# Fitting a minibinder to a helical face of a Leptospira regulator

How does a small protein hold on to a surface where aromatic rings, polar groups and charges of both signs lie side by side? The rings invite nonpolar packing, but any polar or charged neighbour that gets covered gives up water and needs a partner in exchange. That was the problem posed by our target, a TetR/AcrR family transcriptional regulator from Leptospira. The structures and binding effects that follow may be plausible, but all were computed and none was measured.

The target sequence: MVTWMENNTLSETVSISSEPELTPDTDSARDDKEANHEKTQRKQDESKARIIRSAMKLFAERGFFETRIPEIAAHAKVGVGSLYRHFRNKDDIFNEAFRTAAHEFSKFFDEASLKNSSPRERFFDFWQGLGTFSHRKLDQLILIERNLSSYLLDEESRKEANLLRKKISDYFTPFPGETHLQSVYPSIILGSFTGILRSQAISDKRLETAILKESAEMLWDGFSKLPKSEPNKKKEKQNRKS

The starting minibinder, 65 residues long: MSDSIREVLRELEQAVRDEDPDLADVIESIREGRGKNPENILRNIKVLFEDDPEAYEAIKARIES

The predicted pose of the binder on its target:
Amino acid sequence: MVTWMENNTLSETVSISSEPELTPDTDSARDDKEANHEKTQRKQDESKARIIRSAMKLFAERGFFETRIPEIAAHAKVGVGSLYRHFRNKDDIFNEAFRTAAHEFSKFFDEASLKNSSPRERFFDFWQGLGTFSHRKLDQLILIERNLSSYLLDEESRKEANLLRKKISDYFTPFPGETHLQSVYPSIILGSFTGILRSQAISDKRLETAILKESAEMLWDGFSKLPKSEPNKKKEKQNRKS
Amino acid sequence: MSDSIREVLRELEQAVRDEDPDLADVIESIREGRGKNPENILRNIKVLFEDDPEAYEAIKARIES
């Protein structure tokens, strides 16, 4: 991975980009505890992050009701007591996981350039972006898609879900015309993409470039048959006499 | 997209294919995709290399040149 970059000229000394965020798993074993206040604080921060990542994965795979707190703790390699130090209950974990996923998704798609792009170009860019996002953040994408309209969202998470739905809809503006489908476009697009991913995982296949291209073309062909932009209906109806 | 951007992506794809074939497949899909303006290409590359920001900056410099 690094070889191509090193051949091409970073101007300066290149350090390894990420901090080592993990220490070896020797776990406190026979350790002394005296300097552990500093380690304990850092372990608490790392524990919260592990809990959120594990919750995203388990909620994405199983859903909210089929996921148990002890399973999250075991997957995150933390004690259940440590989990309760960070979160009151499963609802708190779920909502923070959802908001974390929503923030990452929004950040990725907020950086897209939509100016001077046709609706077709924006659709294919969005679909390609889902492929890119899912490569690194699959659990987050599934969690978002499953839960955008979930009654499990608390008030703060619901506000974020509403903003996210608006961002997705705006991505396709000025997409043709008002239709009965406008309120469900985000769900159709995200659900179709995640459905493809689930189908490939069941078949033990990777997400292939050809599948991404052909599914985008199929969906775009359907979208392009929707009604074209309708002028403001209030003004147009007044003019339509005779 | 320009031929030069397409070539950068092809080189990047080949450089990573042996170590991370799943990443190489995603880069291939970007290279073969339709929405190929440089800004959106860079957005995709940025998330793929978020753990290696110096790699991202080198790729960005090549694409924007």

In the starting model, binder helix 2 ran past the target's Q128, H135, R206 and T209, while helix 3 lay against the target's F108, E111, A112 and T132. Helices 1 and 4 touched the target's N-terminal stretch. A script chose the mutations, which were always in the binder, and each trial was built on the running best and compared with it.

## The charged rim and the aromatic patch

Trial 1, D22N/E54A, scored about level with the starting design. In binder helix 2, D22 had formed a salt bridge with the target's R206, and the neutral asparagine kept only the packing. In helix 4, alanine lost the touch that E54 had made on the target's V14. Neither acid appeared essential, and the start remained the running best.

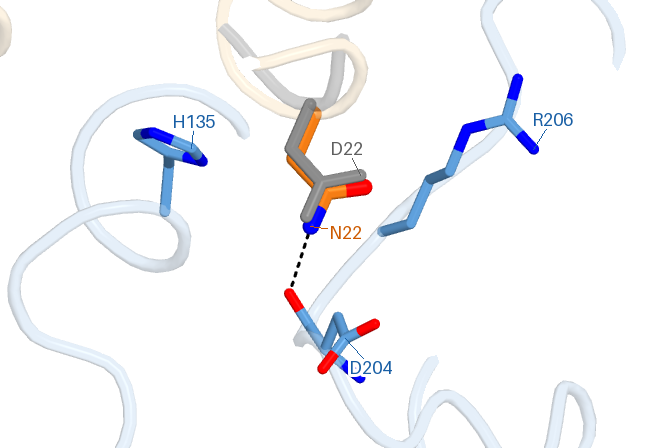
D22N near the target's H135, D204 and R206, with the old side chain in gray, the new one in orange and target residues in blue. Each close-up shows one of several predicted models, with close polar atoms joined by dashes; some don't hold up in repeat predictions, and the text doesn't count them.

Trial 2 made the mutation V47F and scored far above the running best. From binder helix 3, valine had packed on the target's F108 and T132. Phenylalanine kept those contacts, reached on to the target's F133, R136 and K137, and made a backbone hydrogen bond to R136. The ring probably filled space between target aromatics and the hydrocarbon stems of the basic side chains. Although binder E50 lost its salt bridge to target K137, V47F was carried forward.

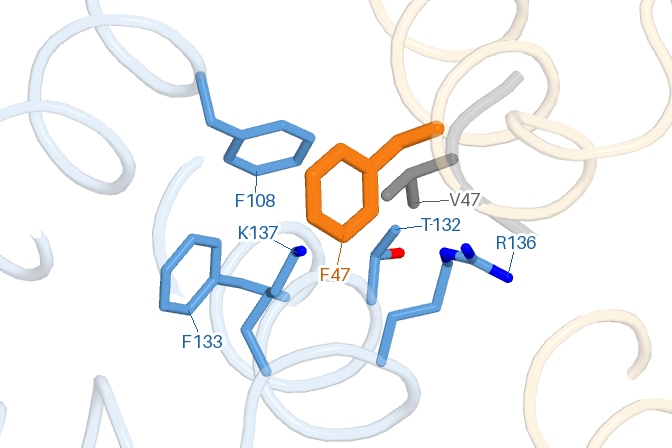
V47F among the target's F108, T132, F133, R136 and K137.

## The polar surface around helices 2 and 3

With E28Y/N44Q, trial 3 fell below the running best. Tyrosine in binder helix 2 packed on the target's T209, as glutamate had. In helix 3, N44 had hydrogen bonded to the target's Q128 and T132; the longer glutamine kept the T132 bond and reached target F108, but lost Q128. The shorter amide may have fitted better, though either mutation could have been responsible.

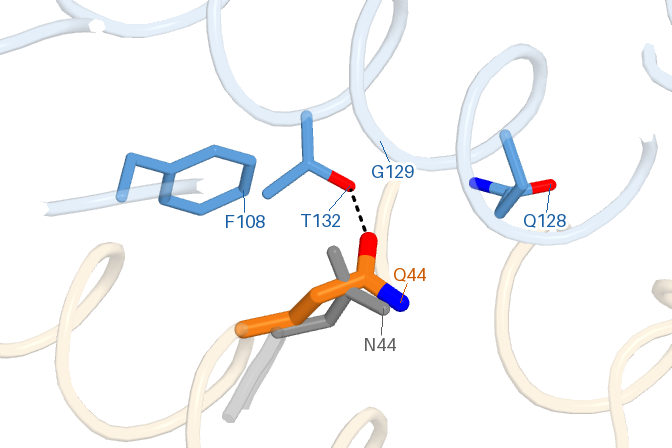
N44Q beside the target's F108, Q128, G129 and T132.

E32Y, in trial 4, also scored below the running best. Old and new side chains in binder helix 2 both packed on the target's T209, so the ring found no new partner. Elsewhere, binder E39 lost a hydrogen bond to target S113, and binder N40 lost packing on target A112 and D125. The larger residue may have disturbed the seating of helix 3.

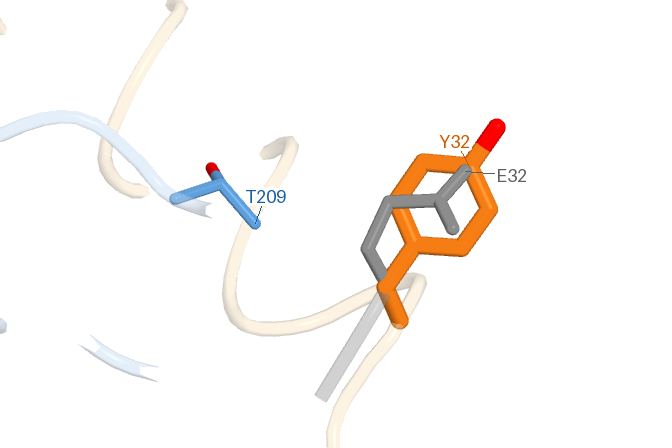
E32Y next to the target's T209.

Trial 5 combined D25T/I59M and came in below the running best. Threonine in binder helix 2 preserved the backbone hydrogen bond to the target's T209, but could not replace the salt bridge from D25 to target R206. In helix 4, methionine lost the packing of I59 on the target's M5. The cost could have come from either loss.

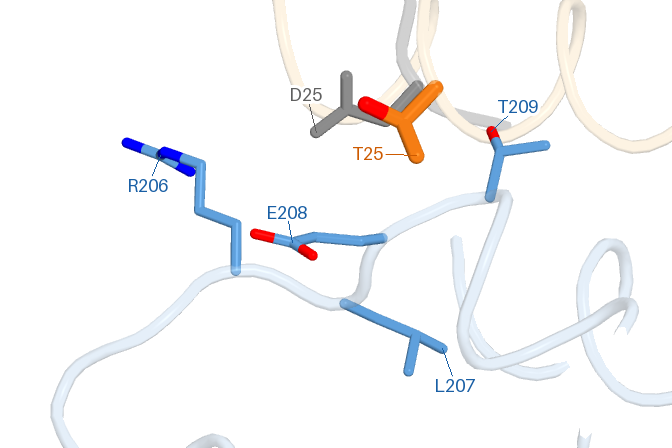
D25T with the target's R206, L207, E208 and T209.

For D22T/D25W, trial 6, the score was below the running best. Both binder aspartates had paired with the target's R206. Now threonine packed on target H135, while tryptophan lay against R206 without the backbone bond that D25 had made to target T209. A ring was apparently a poor exchange for charge pairing, although the two mutations were not separated.

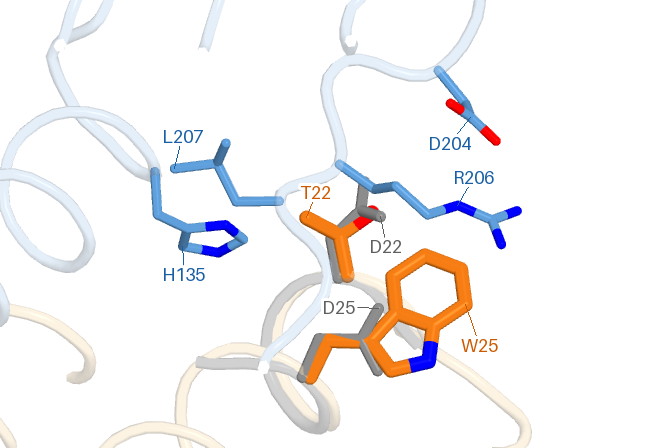
D22T/D25W near the target's H135, D204, R206 and L207.

Trial 7, P21L/V26D, scored far below the running best. In binder helix 2, P21 had packed on the target's R206 and V26 on its H135. The variant could not be placed on the target with confidence, so its contacts were unknown. Burying an aspartate where valine had been could be costly, and so could losing a proline near the start of the helix.

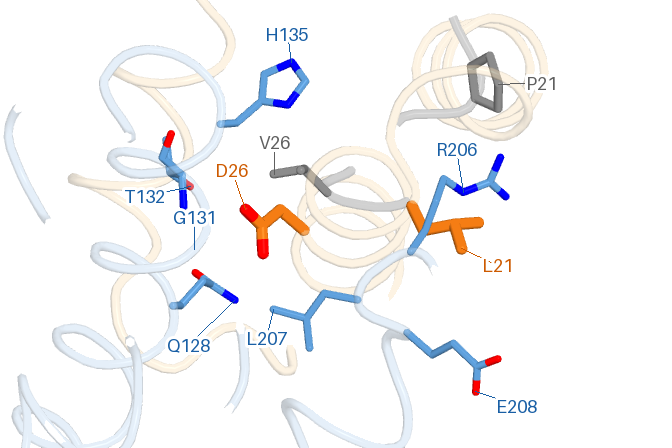
P21L/V26D laid onto the earlier design's pose, with target residues including Q128, T132, H135 and R206.

## The outer helices and the connecting loop

In trial 8, E54S scored about even with the running best. By then this position in binder helix 4 had no lasting contact with the target, and serine made none either. As with the earlier alanine, the side chain seemed to matter little, and the mutation was not kept.

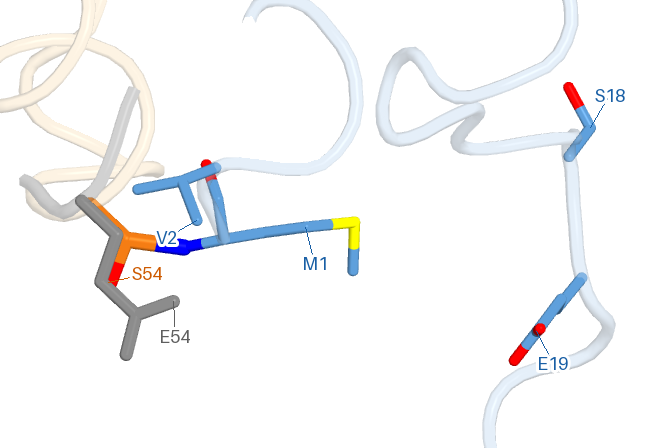
E54S with the target's M1, V2, S18 and E19.

A55V, trial 9, left the score essentially unchanged. Alanine in binder helix 4 had lacked a steady partner, whereas valine packed on the target's M5. Binder V16 and R62 also picked up contacts with the target's M1 and N8, respectively. That N-terminal stretch may be too mobile to reward extra contact, and the running best stood.

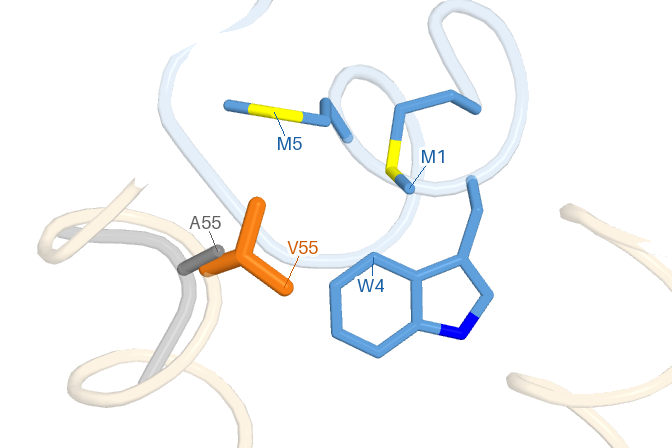
A55V beside the target's M1, W4 and M5.

Trial 10 introduced L12K/N37L and landed far below the running best. Binder L12, in helix 1, had made no steady target contact, and N37, in the loop before helix 3, had only grazed the target's S113, S117 and D125. No reliable pose emerged, and such faint contacts did not explain the drop. A charge at position 12, or the loss of a turn-friendly asparagine, may have upset the binder's own fold.

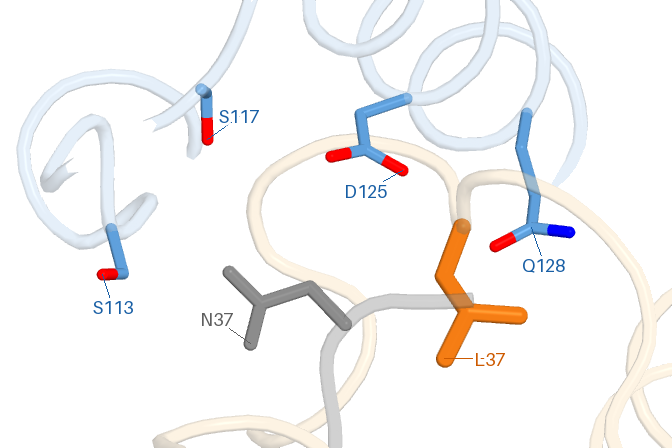
N37L laid onto the earlier design's pose, near the target's S113, S117, D125 and Q128.

## The central helices and their flanks

Trial 11, D22A/R43A, scored above the running best. In binder helix 2, alanine gave up the salt bridge to the target's R206 and barely reached it. In helix 3, R43 had packed on the target's F108, E111 and A112 and hydrogen bonded to the F108 backbone; alanine kept only the packing on E111 and A112. Binder V26 gained packing on target T132, but binder N40 lost hydrogen bonds, so the contacts offered no clear explanation. Alanine favors helices and is cheap to bury, which may have helped. Both mutations were carried forward, with the credit unassigned.

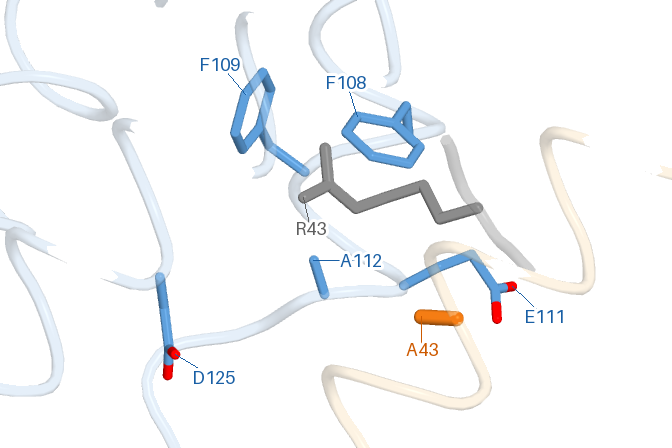
R43A with the target's F108, F109, E111, A112 and D125.

E32Y returned in trial 12 and scored below the new running best. Binder E32 had packed on the target's T209, which the tyrosine now scarcely touched. Having fared poorly in both backgrounds, the ring seemed ill suited to this edge, where glutamate might also have benefited from the target's nearby K213.

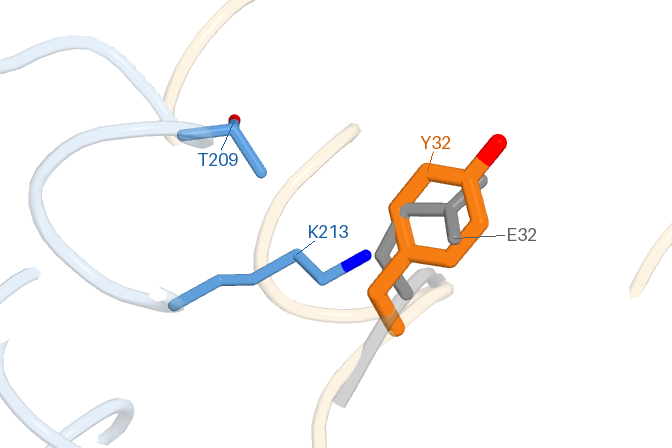
E32Y near the target's T209 and K213, with the old binder laid onto the new pose.

With I30E/A43M, trial 13 dropped far below the running best. In binder helix 2, I30 had packed on the target's Q128 and made a backbone hydrogen bond to it. Glutamate kept the packing and bonded to target T132 instead, while methionine at binder position 43 touched the same target residues as alanine. The binder shifted, and its S29 and N44 lost their hydrogen bonds to target Q128 and T132. A buried charge was a plausible cause, but the methionine could not be excluded.

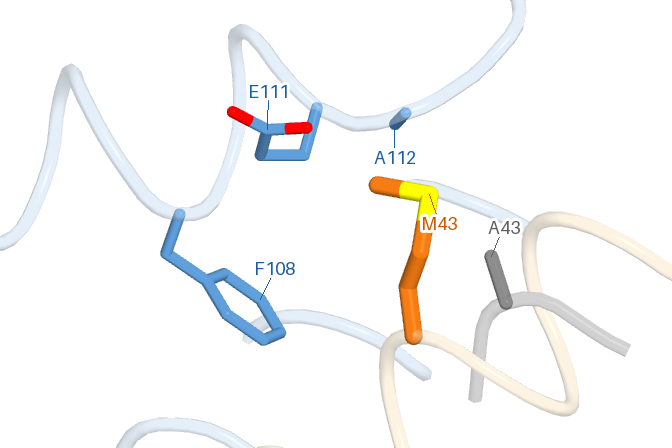
A43M against the target's F108, E111 and A112.

Trial 14 changed only that helix 2 position, I30F, and scored far below the running best. Where isoleucine had rested on the target's Q128, the phenylalanine variant yielded no trustworthy pose. Nonpolar character alone was evidently not enough, perhaps because the ring was too bulky.

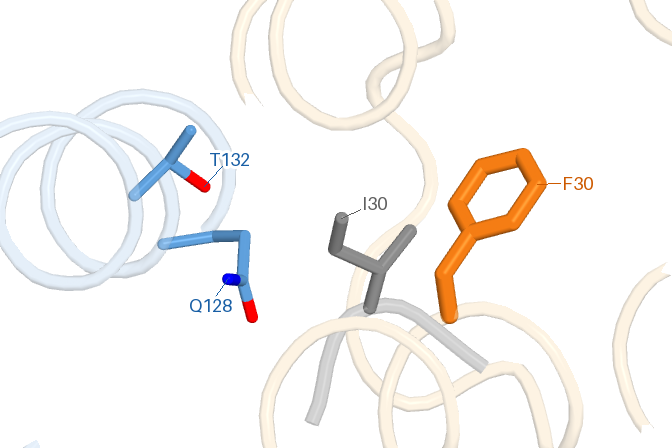
I30F laid onto the earlier design's pose, beside the target's Q128 and T132.

The score for I30S, trial 15, was likewise far below the running best. Serine only brushed the target's Q128 and lost the backbone bond to it. The binder moved, and its S29 and E32 stopped packing on target T209. With charged, large and small replacements all faring badly, isoleucine probably supplied the shape and nonpolar bulk that seated helix 2.

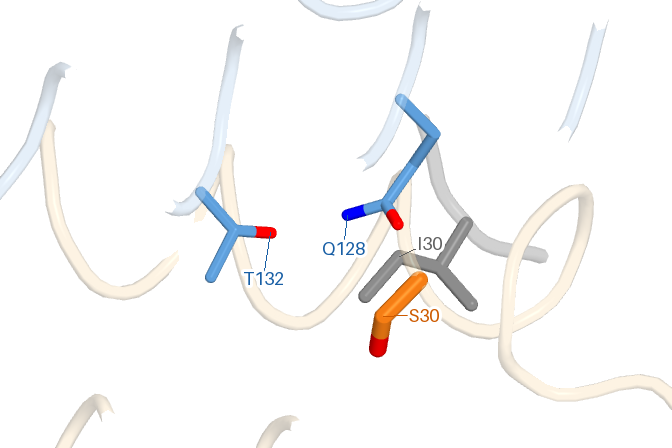
I30S beside the target's Q128 and T132.

Trial 16, N37D/F47V, roughly tied with the running best. Binder loop position 37 traded a glancing contact with target K115 for one with target S113. Valine at binder position 47 retained the target's F108, T132 and R136 but lost F133 and K137, while binder E50 regained its salt bridge to K137. Given trial 2, the tie was surprising. The aspartate or the restored bridge may have compensated, or the ring may have mattered less in this background. Neither mutation was kept.

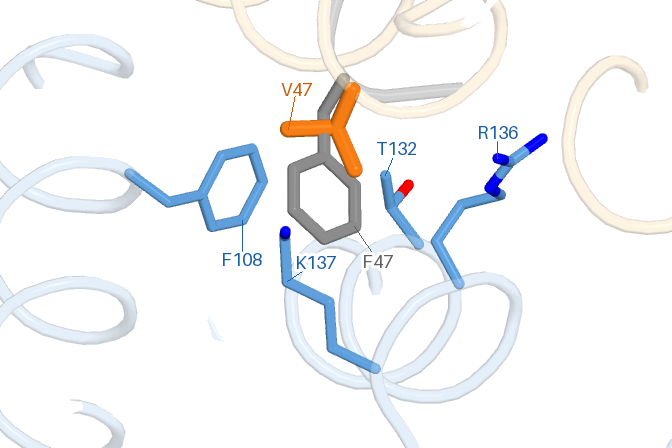
F47V among the target's F108, T132, R136 and K137, with the old binder laid onto the new pose.

E28R/S29E put trial 17 far below the running best. In binder helix 2, arginine hardly reached the target's T209, on which E28 had packed. Glutamate at position 29 packed on target T209 and L212 but lost the serine's hydrogen bond to target Q128. Pressing a carboxylate against a leucine may have been costly, as may the charge reversal next door.

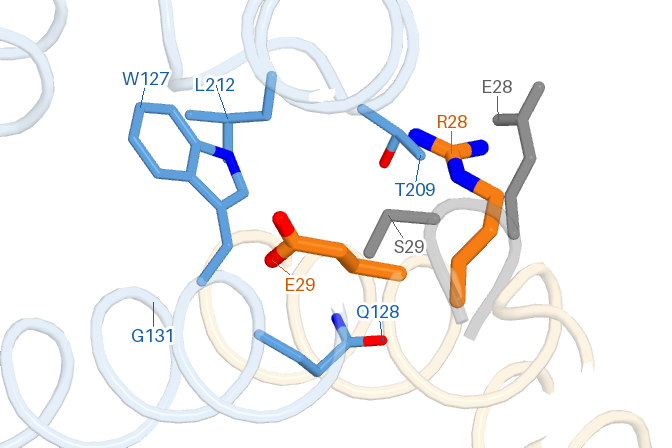
E28R/S29E with the target's W127, Q128, G131, T209 and L212.

## The whole interface

The best design overall came from trial 11 and carried D22A/R43A/V47F. It scored far above the start, and its interface was predicted with confidence.

Its sequence: MSDSIREVLRELEQAVRDEDPALADVIESIREGRGKNPENILANIKFLFEDDPEAYEAIKARIES

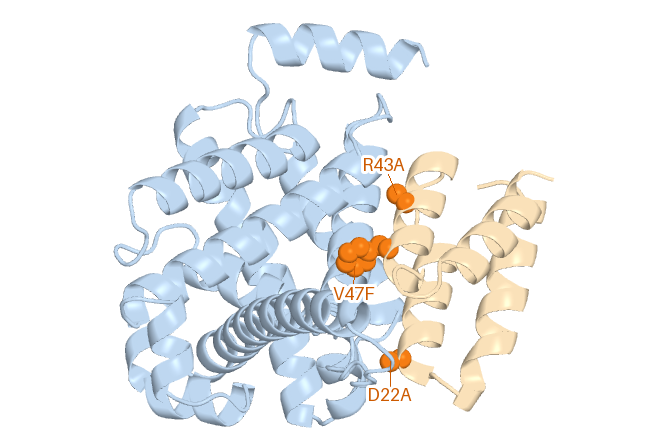
The final complex, with the target in pale blue, the binder in pale orange and the side chains that differ from the start as orange spheres.

What did this target want? The predictions favored an interface carried by binder helices 2 and 3. They preferred a compact, branched, nonpolar isoleucine at binder position 30, against target Q128, and a phenylalanine at 47, against target F108 and F133, although the ring's advantage depended on context. Binder V26 and L48 added nonpolar packing on target T132 and H135, and the short polar S29 and N44 hydrogen bonded to target Q128 and T132, respectively.

Around the rim, the favored design kept salt bridges from binder D25 to target R206, binder R34 to target E217 and binder D51 to target R136, the latter two never tested by mutation. Alanines at binder positions 22 and 43 were favored as a pair, while changes at 54 and 55 made little difference.

The predictions argued against tyrosine at binder position 32 and against a much larger or smaller residue at 30. On the evidence of paired mutations only, they also discouraged removing the acid at 25 and placing charges at 12, 26, 29 or 30.